Biochemist: The residue that stands out at this site is a glutamate between two histidines, in the HExxH zinc-binding motif. The target is an M48 family metallopeptidase from Eubacteriales, possibly just one domain: MRSWEDKNSMKKFTETEIAELKKLAKKYIPGRVAYYAALIPVSYGRIAIRCQKTRWGSCSQKGNLNFNCLLMKLPPEIIDYVVVHELCHRLQMNHSRLFWAEVEKVLPDYKKRRKWLKEFRF

The starting design is a 63-residue minibinder: MKDVVDGKTPKELLALILEYQGVDYDEAVEDMIRDGKITKEDAKFIKENEEEFDELAEEVLDQ

This is the structural model for those sequences.
Amino acid sequence: MRSWEDKNSMKKFTETEIAELKKLAKKYIPGRVAYYAALIPVSYGRIAIRCQKTRWGSCSQKGNLNFNCLLMKLPPEIIDYVVVHELCHRLQMNHSRLFWAEVEKVLPDYKKRRKWLKEFRF
Amino acid sequence: MKDVVDGKTPKELLALILEYQGVDYDEAVEDMIRDGKITKEDAKFIKENEEEFDELAEEVLDQ
Repeated sequence: MRSWEDKNSMKKFTETEIAELKKLAKKYIPGRVAYYAALIPVSYGRIAIRCQKTRWGSCSQKGNLNFNCLLMKLPPEIIDYVVVHELCHRLQMNHSRLFWAEVEKVLPDYKKRRKWLKEFRF
Repeated sequence: MKDVVDGKTPKELLALILEYQGVDYDEAVEDMIRDGKITKEDAKFIKENEEEFDELAEEVLDQ
């Protein structure tokens, strides 16, 4: 069996496809961030869209958020899970029991969404 | 990237990162430690080199 390349084979996306996914993400994700930030509630800083292959999002200590443009290929409920996940880092930087409690308050079914995302492959 | 702390190469760590698909690096390394796949030293190395791992993935997967 070949290494990570065979097990984790990712579909190549053209520069045109990436550009389109970035445009879609920049139109869609900020609205979901604003919606959930009001529900939690938390503040946040800048939102950036990237297309890294190693992670779906991040949240800095200053509250600056990054999201992977490839999220636009996923079901909306999974996009929402990633958004909520990163916003909850505004309350709990570590993935403690308290962090997951904050996620669950907003998304009671988060465990199903997390499992789906962990098993997803393009 | 500087040193491999615990005998795993950066590419071996990348394979685990891609397999675990955490929302962020912190989630991925926490799950890998729980599963006995890496040590805390490996996790520290990953977290200290997140941008380098992002770049490594681009080099390897875009070939």

Structural biologist: All structures and effects on binding here are computed, not measured. Substitutions are in the binder, and their contact partners are in the target. Each trial modifies the incumbent, the best design so far, which stays unless it is beaten.

Biochemist: The first trial has D to E at position 31 and E to H at position 58. D31 forms salt bridges with target R114 and K118, while E58 grazes C51, Q52 and K53. Is the pair harmful or helpful to the complex?

Structural biologist: Very harmful, by prediction. No reliable binding arrangement emerges, so there are no new contacts to read. Position 31 keeps its charge and 58 loses it, but that doesn't establish the cause.

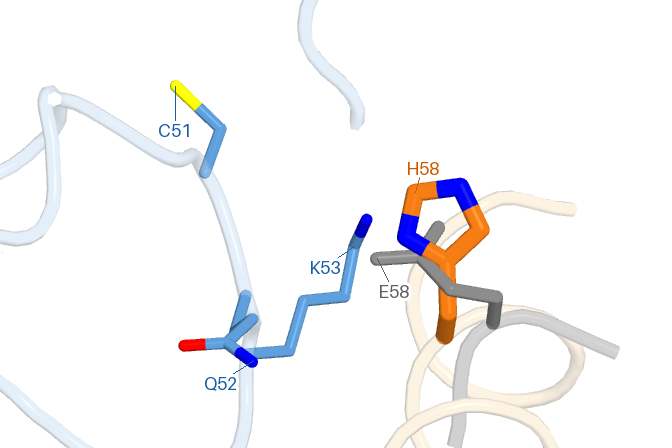
E to H at position 58, overlaid on the incumbent's pose near target C51, Q52 and K53, with the old side chain gray, the new orange and the target blue. Only one of the repeated predictions is pictured each time, with dashes for its possible hydrogen bonds; only those that persist from model to model count as bonds in the text.

Biochemist: Next come A to I at position 15, D to Y at 24 and E to W at 50. A15 rests on target W4, D24 hydrogen-bonds to the motif's H85 and H89, and E50 pairs with R55. Would these hurt binding?

Structural biologist: Yes, they're predicted to hurt badly, leaving no dependable pose. Bulky aromatics cannot reproduce those carboxylate interactions, which may explain it.

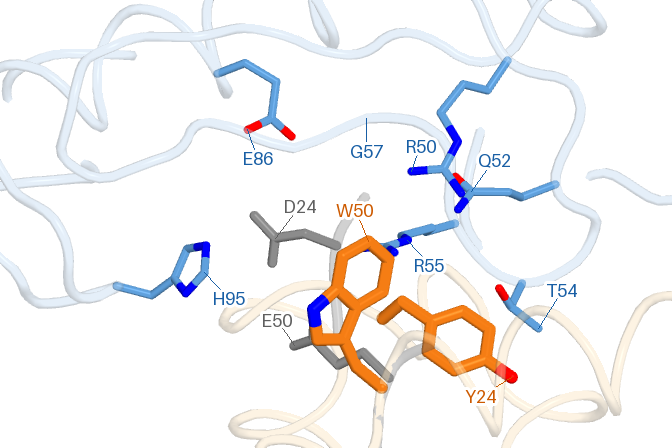
D to Y at position 24 and E to W at 50, overlaid near target R55, E86 and H95.

Biochemist: Are Y to V at position 20 and D to N at 24 harmful or helpful? Y20 only brushes target K118, and D24 holds the histidines.

Structural biologist: Very harmful, apparently: the model cannot place the binder confidently. Asparagine preserves size but not charge, so charge may matter here, despite target E86 nearby. Losing the tyrosine could also contribute.

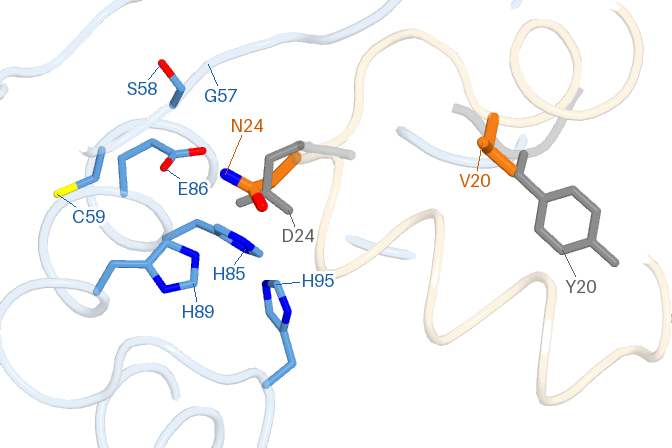
D to N at position 24 and Y to V at 20, overlaid near target H85, E86 and H89.

Biochemist: Take D to Y at position 24, E to W at 50 and E to Y at 58, acids by the target's histidines, R55 and K53 respectively. Harmful or helpful to the complex?

Structural biologist: Predicted to be very harmful, with no settled pose. Stripping acids from a surface facing so many basic residues plausibly spoils the charge match.

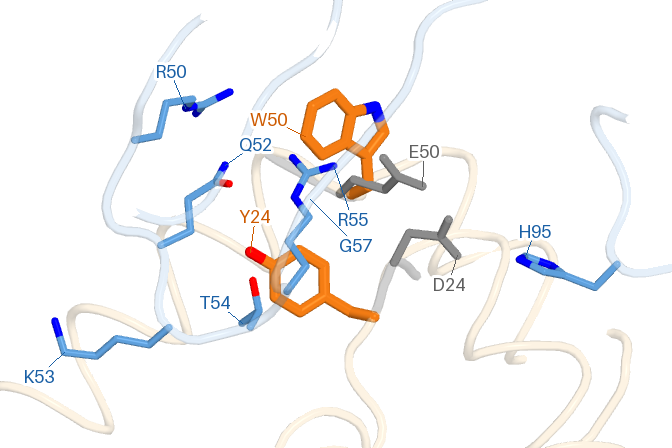
D to Y at position 24 and E to W at 50, overlaid near target Q52, R55 and H95.

Biochemist: Would I to V at position 17, E to H at 27 and L to M at 61 hurt binding? I17 touches target T54, E27 lies on H95 and pairs with R114, and L61 meets M10 and K53.

Structural biologist: Yes, severely in the prediction, and the pose becomes uncertain. The hydrophobic swaps are conservative, so I suspect the loss of E27's salt bridge.

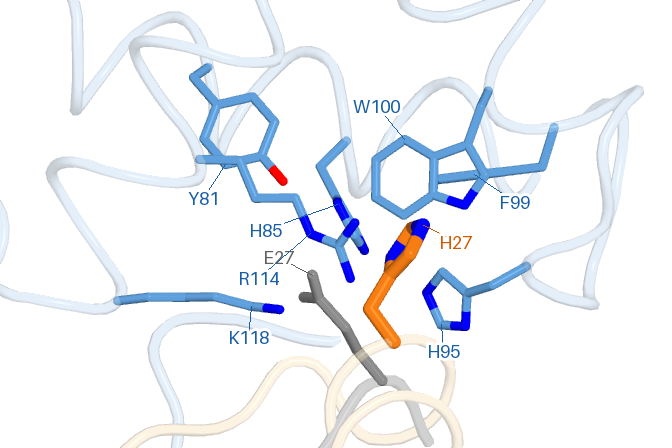
E to H at position 27, overlaid near target H95, W100 and R114.

Biochemist: Are G to I at position 22, E to A at 27 and F to P at 53 harmful or helpful? G22 skims target R55 and W56, F53 skims T54, and E27 pairs with R114.

Structural biologist: Very harmful, the model suggests, with no credible placement. Besides the missing acid, isoleucine may restrict the loop and proline may break the third helix.

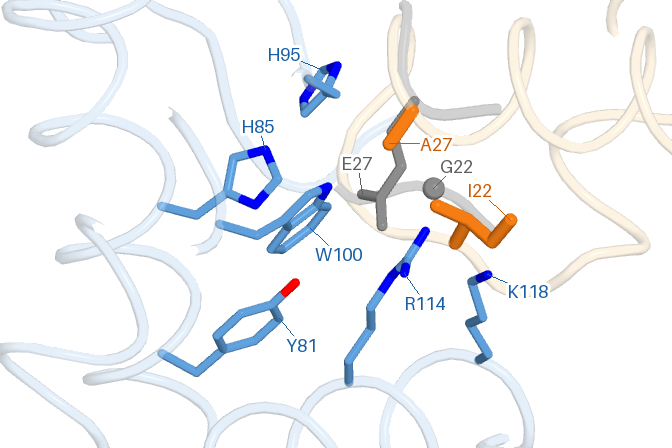
E to A at position 27 and G to I at 22, overlaid near target H85, H95 and R114.

Biochemist: Now V to A at position 23 and E to R at 50. V23 makes backbone hydrogen bonds with target W56 and G57 and nestles against Y81, V82 and H85; E50 pairs with R55. Harmful or helpful to the complex?

Structural biologist: Very harmful by computation, and no trustworthy complex forms. Alanine probably underfills the pocket, while arginine would repel R55.

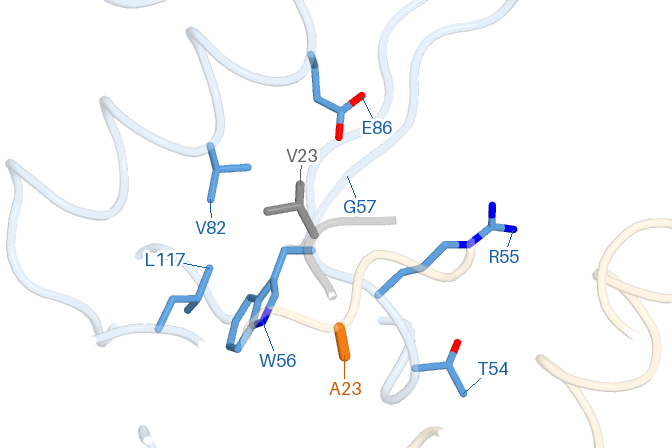
V to A at position 23, overlaid near target W56, G57 and V82.

Biochemist: Would Q to R at position 21 and D to S at 62 hurt binding? Q21 hydrogen-bonds to target F120's backbone and touches R121, and D62's backbone bonds to K12.

Structural biologist: No, they should help, actually, and this becomes the incumbent. R21 hydrogen-bonds to target K53's backbone and lies along T54, R55 and W56. S62 has no lasting contact, and binder E27 leaves H95. Arginine's reach may supply the gain, though it isn't tested alone.

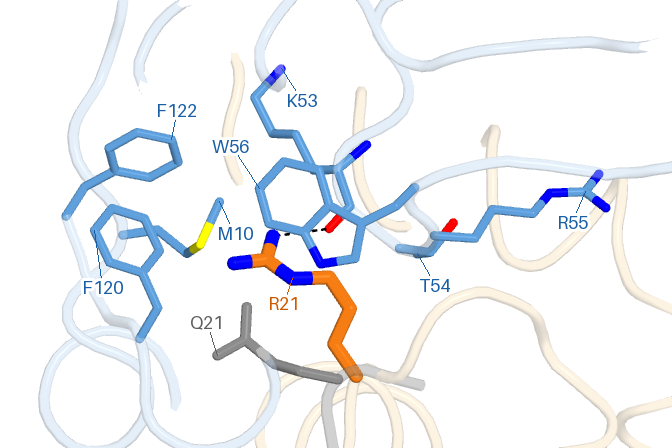
Q to R at position 21, with target K53, T54, R55 and W56.

Biochemist: Are E to H at position 27, E to S at 30 and Q to L at 63 harmful or helpful? E27 pairs with target R114, E30 hydrogen-bonds to H95, and Q63 grazes K12.

Structural biologist: Very harmful, apparently, as the predicted pose is unreliable. The second helix may need those acids to grip R114 and H95.

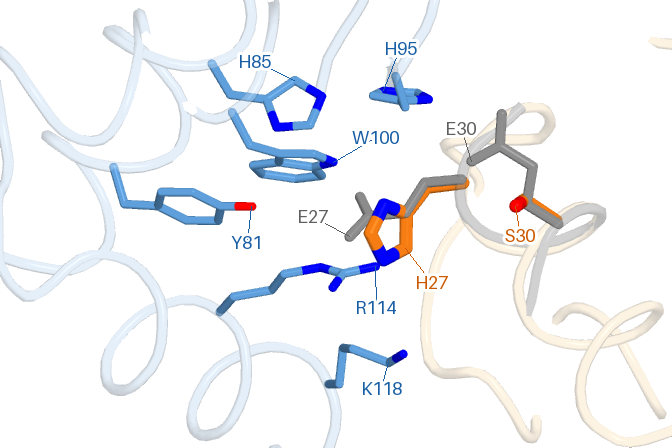
E to H at position 27 and E to S at 30, overlaid near target H95 and R114.

Biochemist: Consider L to S at position 18 and Y to H at 25. L18 covers target W4 and T54; Y25 hydrogen-bonds to T54 and leans on it and R55. Harmful or helpful to the complex?

Structural biologist: Predicted to be very harmful. H25 keeps the tyrosine's contacts, but S18 hardly reaches either partner. Binder R21 shifts from target K53, T54 and R55 toward the like-charged R121, and binder A57 meets K53. Lost hydrophobic packing at 18 is the likeliest cause.

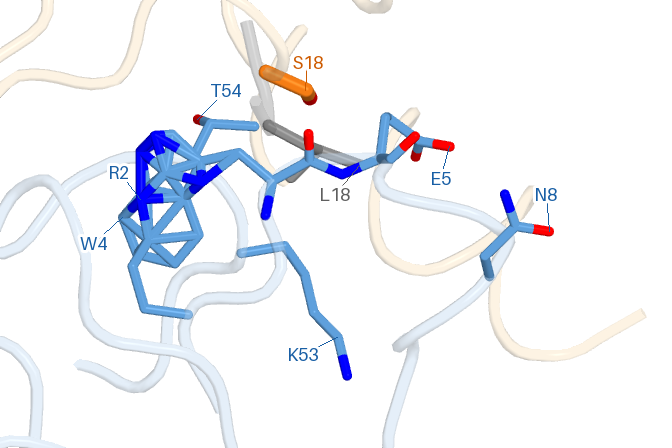
L to S at position 18, with target W4 and T54.

Biochemist: Would R to E at position 21, E to P at 27 and E to K at 30 hurt binding? R21 lies along target K53 to W56, E27 holds R114, and E30 holds H95.

Structural biologist: Yes, they're expected to hurt greatly, and no convincing pose remains. Two charge reversals and a proline in a helix offer several possible causes.

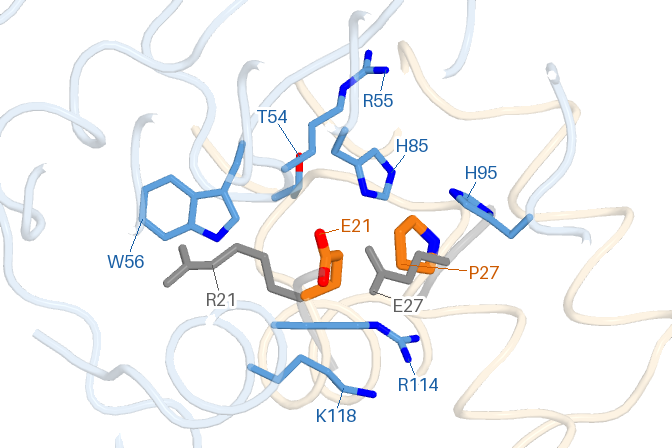
R to E at position 21 and E to P at 27, overlaid near target R55, H95 and R114.

Biochemist: Are V to Y at position 23, E to Y at 30 and E to D at 58 harmful or helpful? V23 fills the pocket by target V82, E30 bonds to H95, and E58 now pairs with K53.

Structural biologist: Very harmful, it seems from the model, which finds no firm placement. Tyrosine is probably too large for that pocket, though the other substitutions may contribute.

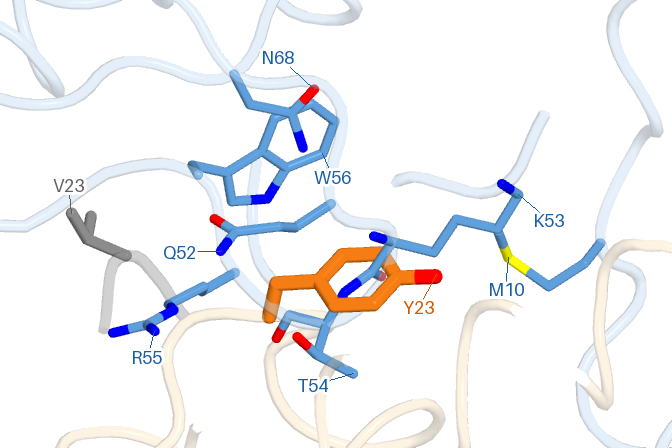
V to Y at position 23, overlaid near target T54, R55 and W56.

Biochemist: What about V to L at position 23 and D to E at 54? V23 bonds to the target's backbone, and D54 hydrogen-bonds to Q52 and T54 and pairs with R55. Harmful or helpful to the complex?

Structural biologist: Harmful, by prediction. L23 still occupies the pocket and reaches L117, but the backbone bonds to W56 and G57 vanish. E54 bonds to K53 and T54 without the R55 salt bridge. Binder L18 also loses T54, and E58 loses K53. Both longer side chains seem to disturb a close fit.

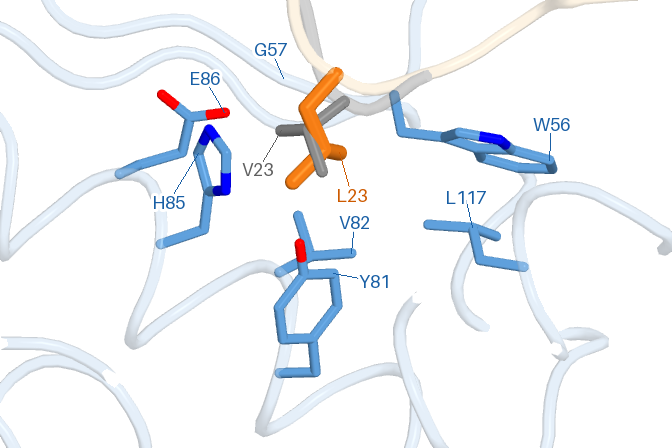
V to L at position 23, with target W56, G57, Y81, V82 and L117.

Biochemist: Would Y to R at position 25 and D to P at 54 hurt binding? Both original residues engage target T54 and R55.

Structural biologist: Yes, the predicted damage is large, with no dependable pose. Arginine brings positive charge toward R55, while proline removes an acid and probably strains the helix.

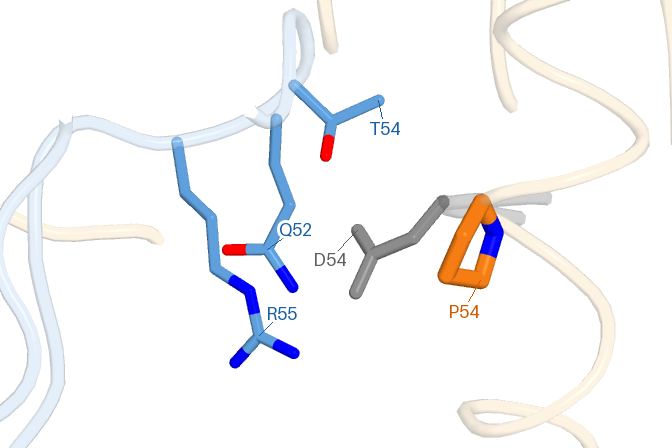
D to P at position 54, overlaid near target Q52, T54 and R55.

Biochemist: Are D to V at position 24 and D to P at 31 harmful or helpful? D24 bonds to target H85 and H89, and D31 pairs with R114 and K118.

Structural biologist: Very harmful, apparently; the modelled placement is uncertain. Neither new side chain can make those polar interactions, and proline may also distort the helix.

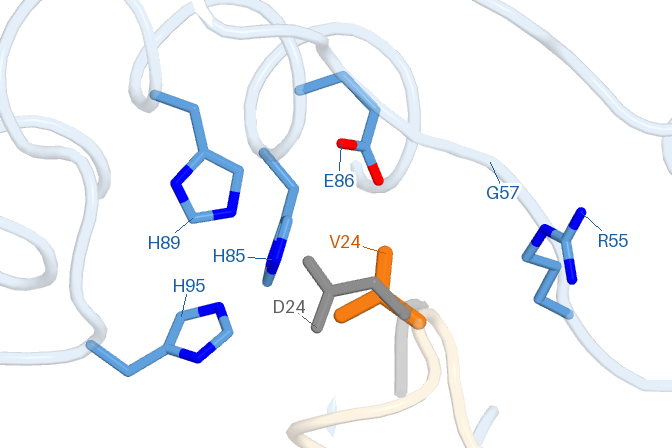
D to V at position 24, with target H85, E86 and H89.

Biochemist: Take K to R at position 11 and R to Q at 21. K11 brushes target W4, and R21 runs along K53 to W56. Harmful or helpful to the complex?

Structural biologist: Predicted to be harmful. R11 makes no steady contact, and Q21 returns to F120 and R121. That supports arginine at 21 in this design, without isolating it.

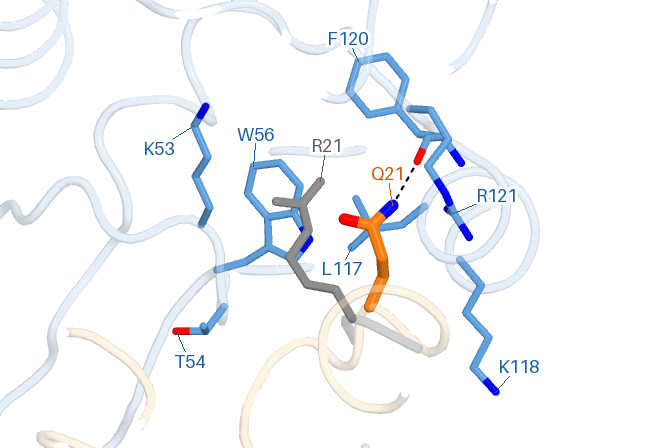
R to Q at position 21, with target K53, W56, F120 and R121.

Biochemist: Would D to S at position 26, D to E at 31 and A to G at 57 hurt binding? D26 grazes target H95, D31 pairs with R114 and K118, and A57 grazes T54.

Structural biologist: No, they should help greatly, and this is the new incumbent. E31 keeps both salt bridges, while S26 brushes M93 and H95 and G57 brushes T54. Binder Y20 gains a backbone bond to K118, and R21 trades K53 for R121. Binder I17 loses T54, and E19 loses R121. These contacts don't explain so large a gain. E31's presence does point toward H58 as the first trial's problem, although the background differs.

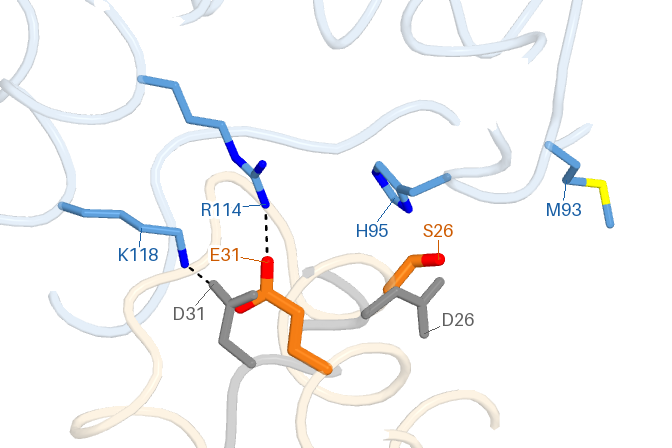
D to E at position 31 and D to S at 26, with target M93, H95, R114 and K118.

Biochemist: Are R to Q at position 21, E to D at 30 and S to D at 62 harmful or helpful? R21 now rests on target K118 and R121, E30 touches N94 and bonds to H95, and S62 skims K12 and K53.

Structural biologist: Harmful, according to the prediction. Q21 keeps only K118, D30 holds H95 but loses N94, and binder L61 loses M10. D62 gains a salt bridge with K53 and binder E27 touches H85, apparently without compensating.

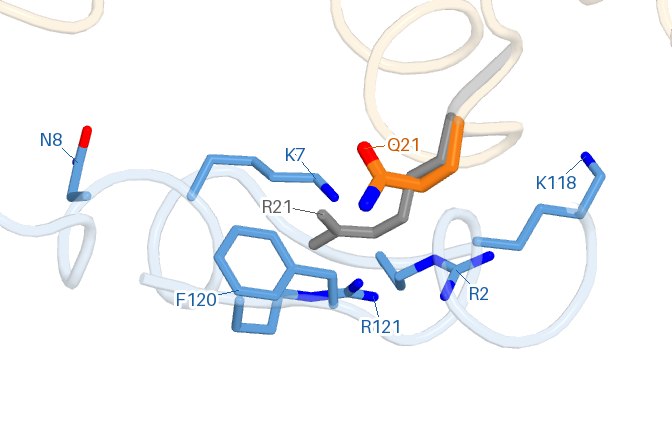
R to Q at position 21, with target K118, F120 and R121.

Biochemist: And R to Q at position 21, E to D at 30 and D to Q at 42? R21 touches target K118 and R121, E30 touches N94 and H95, and D42 has no steady partner. Harmful or helpful to the complex?

Structural biologist: Neither; the prediction is roughly neutral, and the incumbent stays. Q21 keeps both partners, D30 holds H95, Q42 makes no lasting contact, and L61 again loses M10. So Q21 and D30 look tolerable here, and D62 may explain the previous loss, unless Q42 helps indirectly.

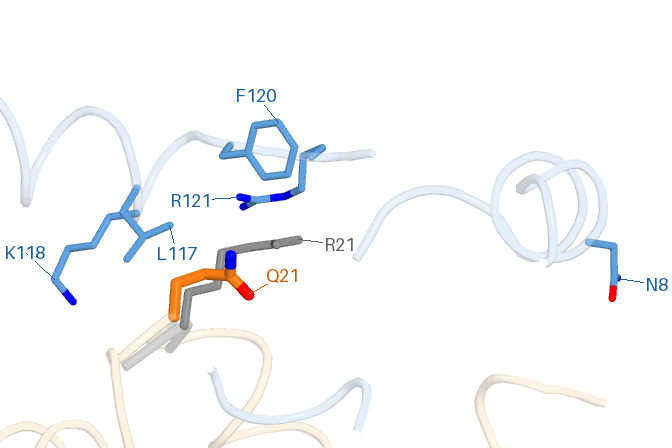
R to Q at position 21, with target L117, K118 and R121.

Biochemist: Which design is best overall?

Structural biologist: The one carrying R21, S26, E31, G57 and S62, with a confidently modelled interface and far better predicted binding than the start: MKDVVDGKTPKELLALILEYRGVDYSEAVEEMIRDGKITKEDAKFIKENEEEFDELGEEVLSQ

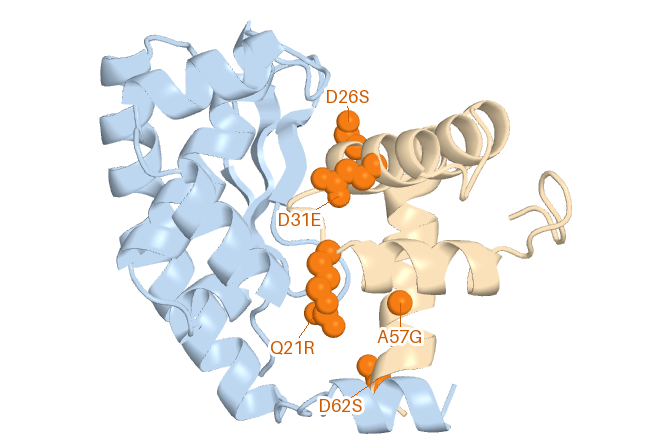
The final complex, with the target pale blue, the binder pale orange and the substituted side chains as orange spheres.

Biochemist: What does this target want from a binder?

Structural biologist: The predictions favor a loop that sits closely in the site: valine at 23, its backbone bonded to target W56 and G57, and aspartate at 24 against H85 and H89. Around it they favor acids, at 27 and 31 for target R114 and K118, at 30 for H95, and at 50 and 54 for R55. Leucine at 18 and tyrosine at 25 cover target T54, and leucine at 61 meets W4, M10 and K53. Position 21 takes arginine or, in some backgrounds, glutamine.

Since substitutions come in groups, each preference is an inference. The predictions argue against resizing V23, neutralizing or reversing the central acids, making position 18 small and polar, and putting proline into the helices.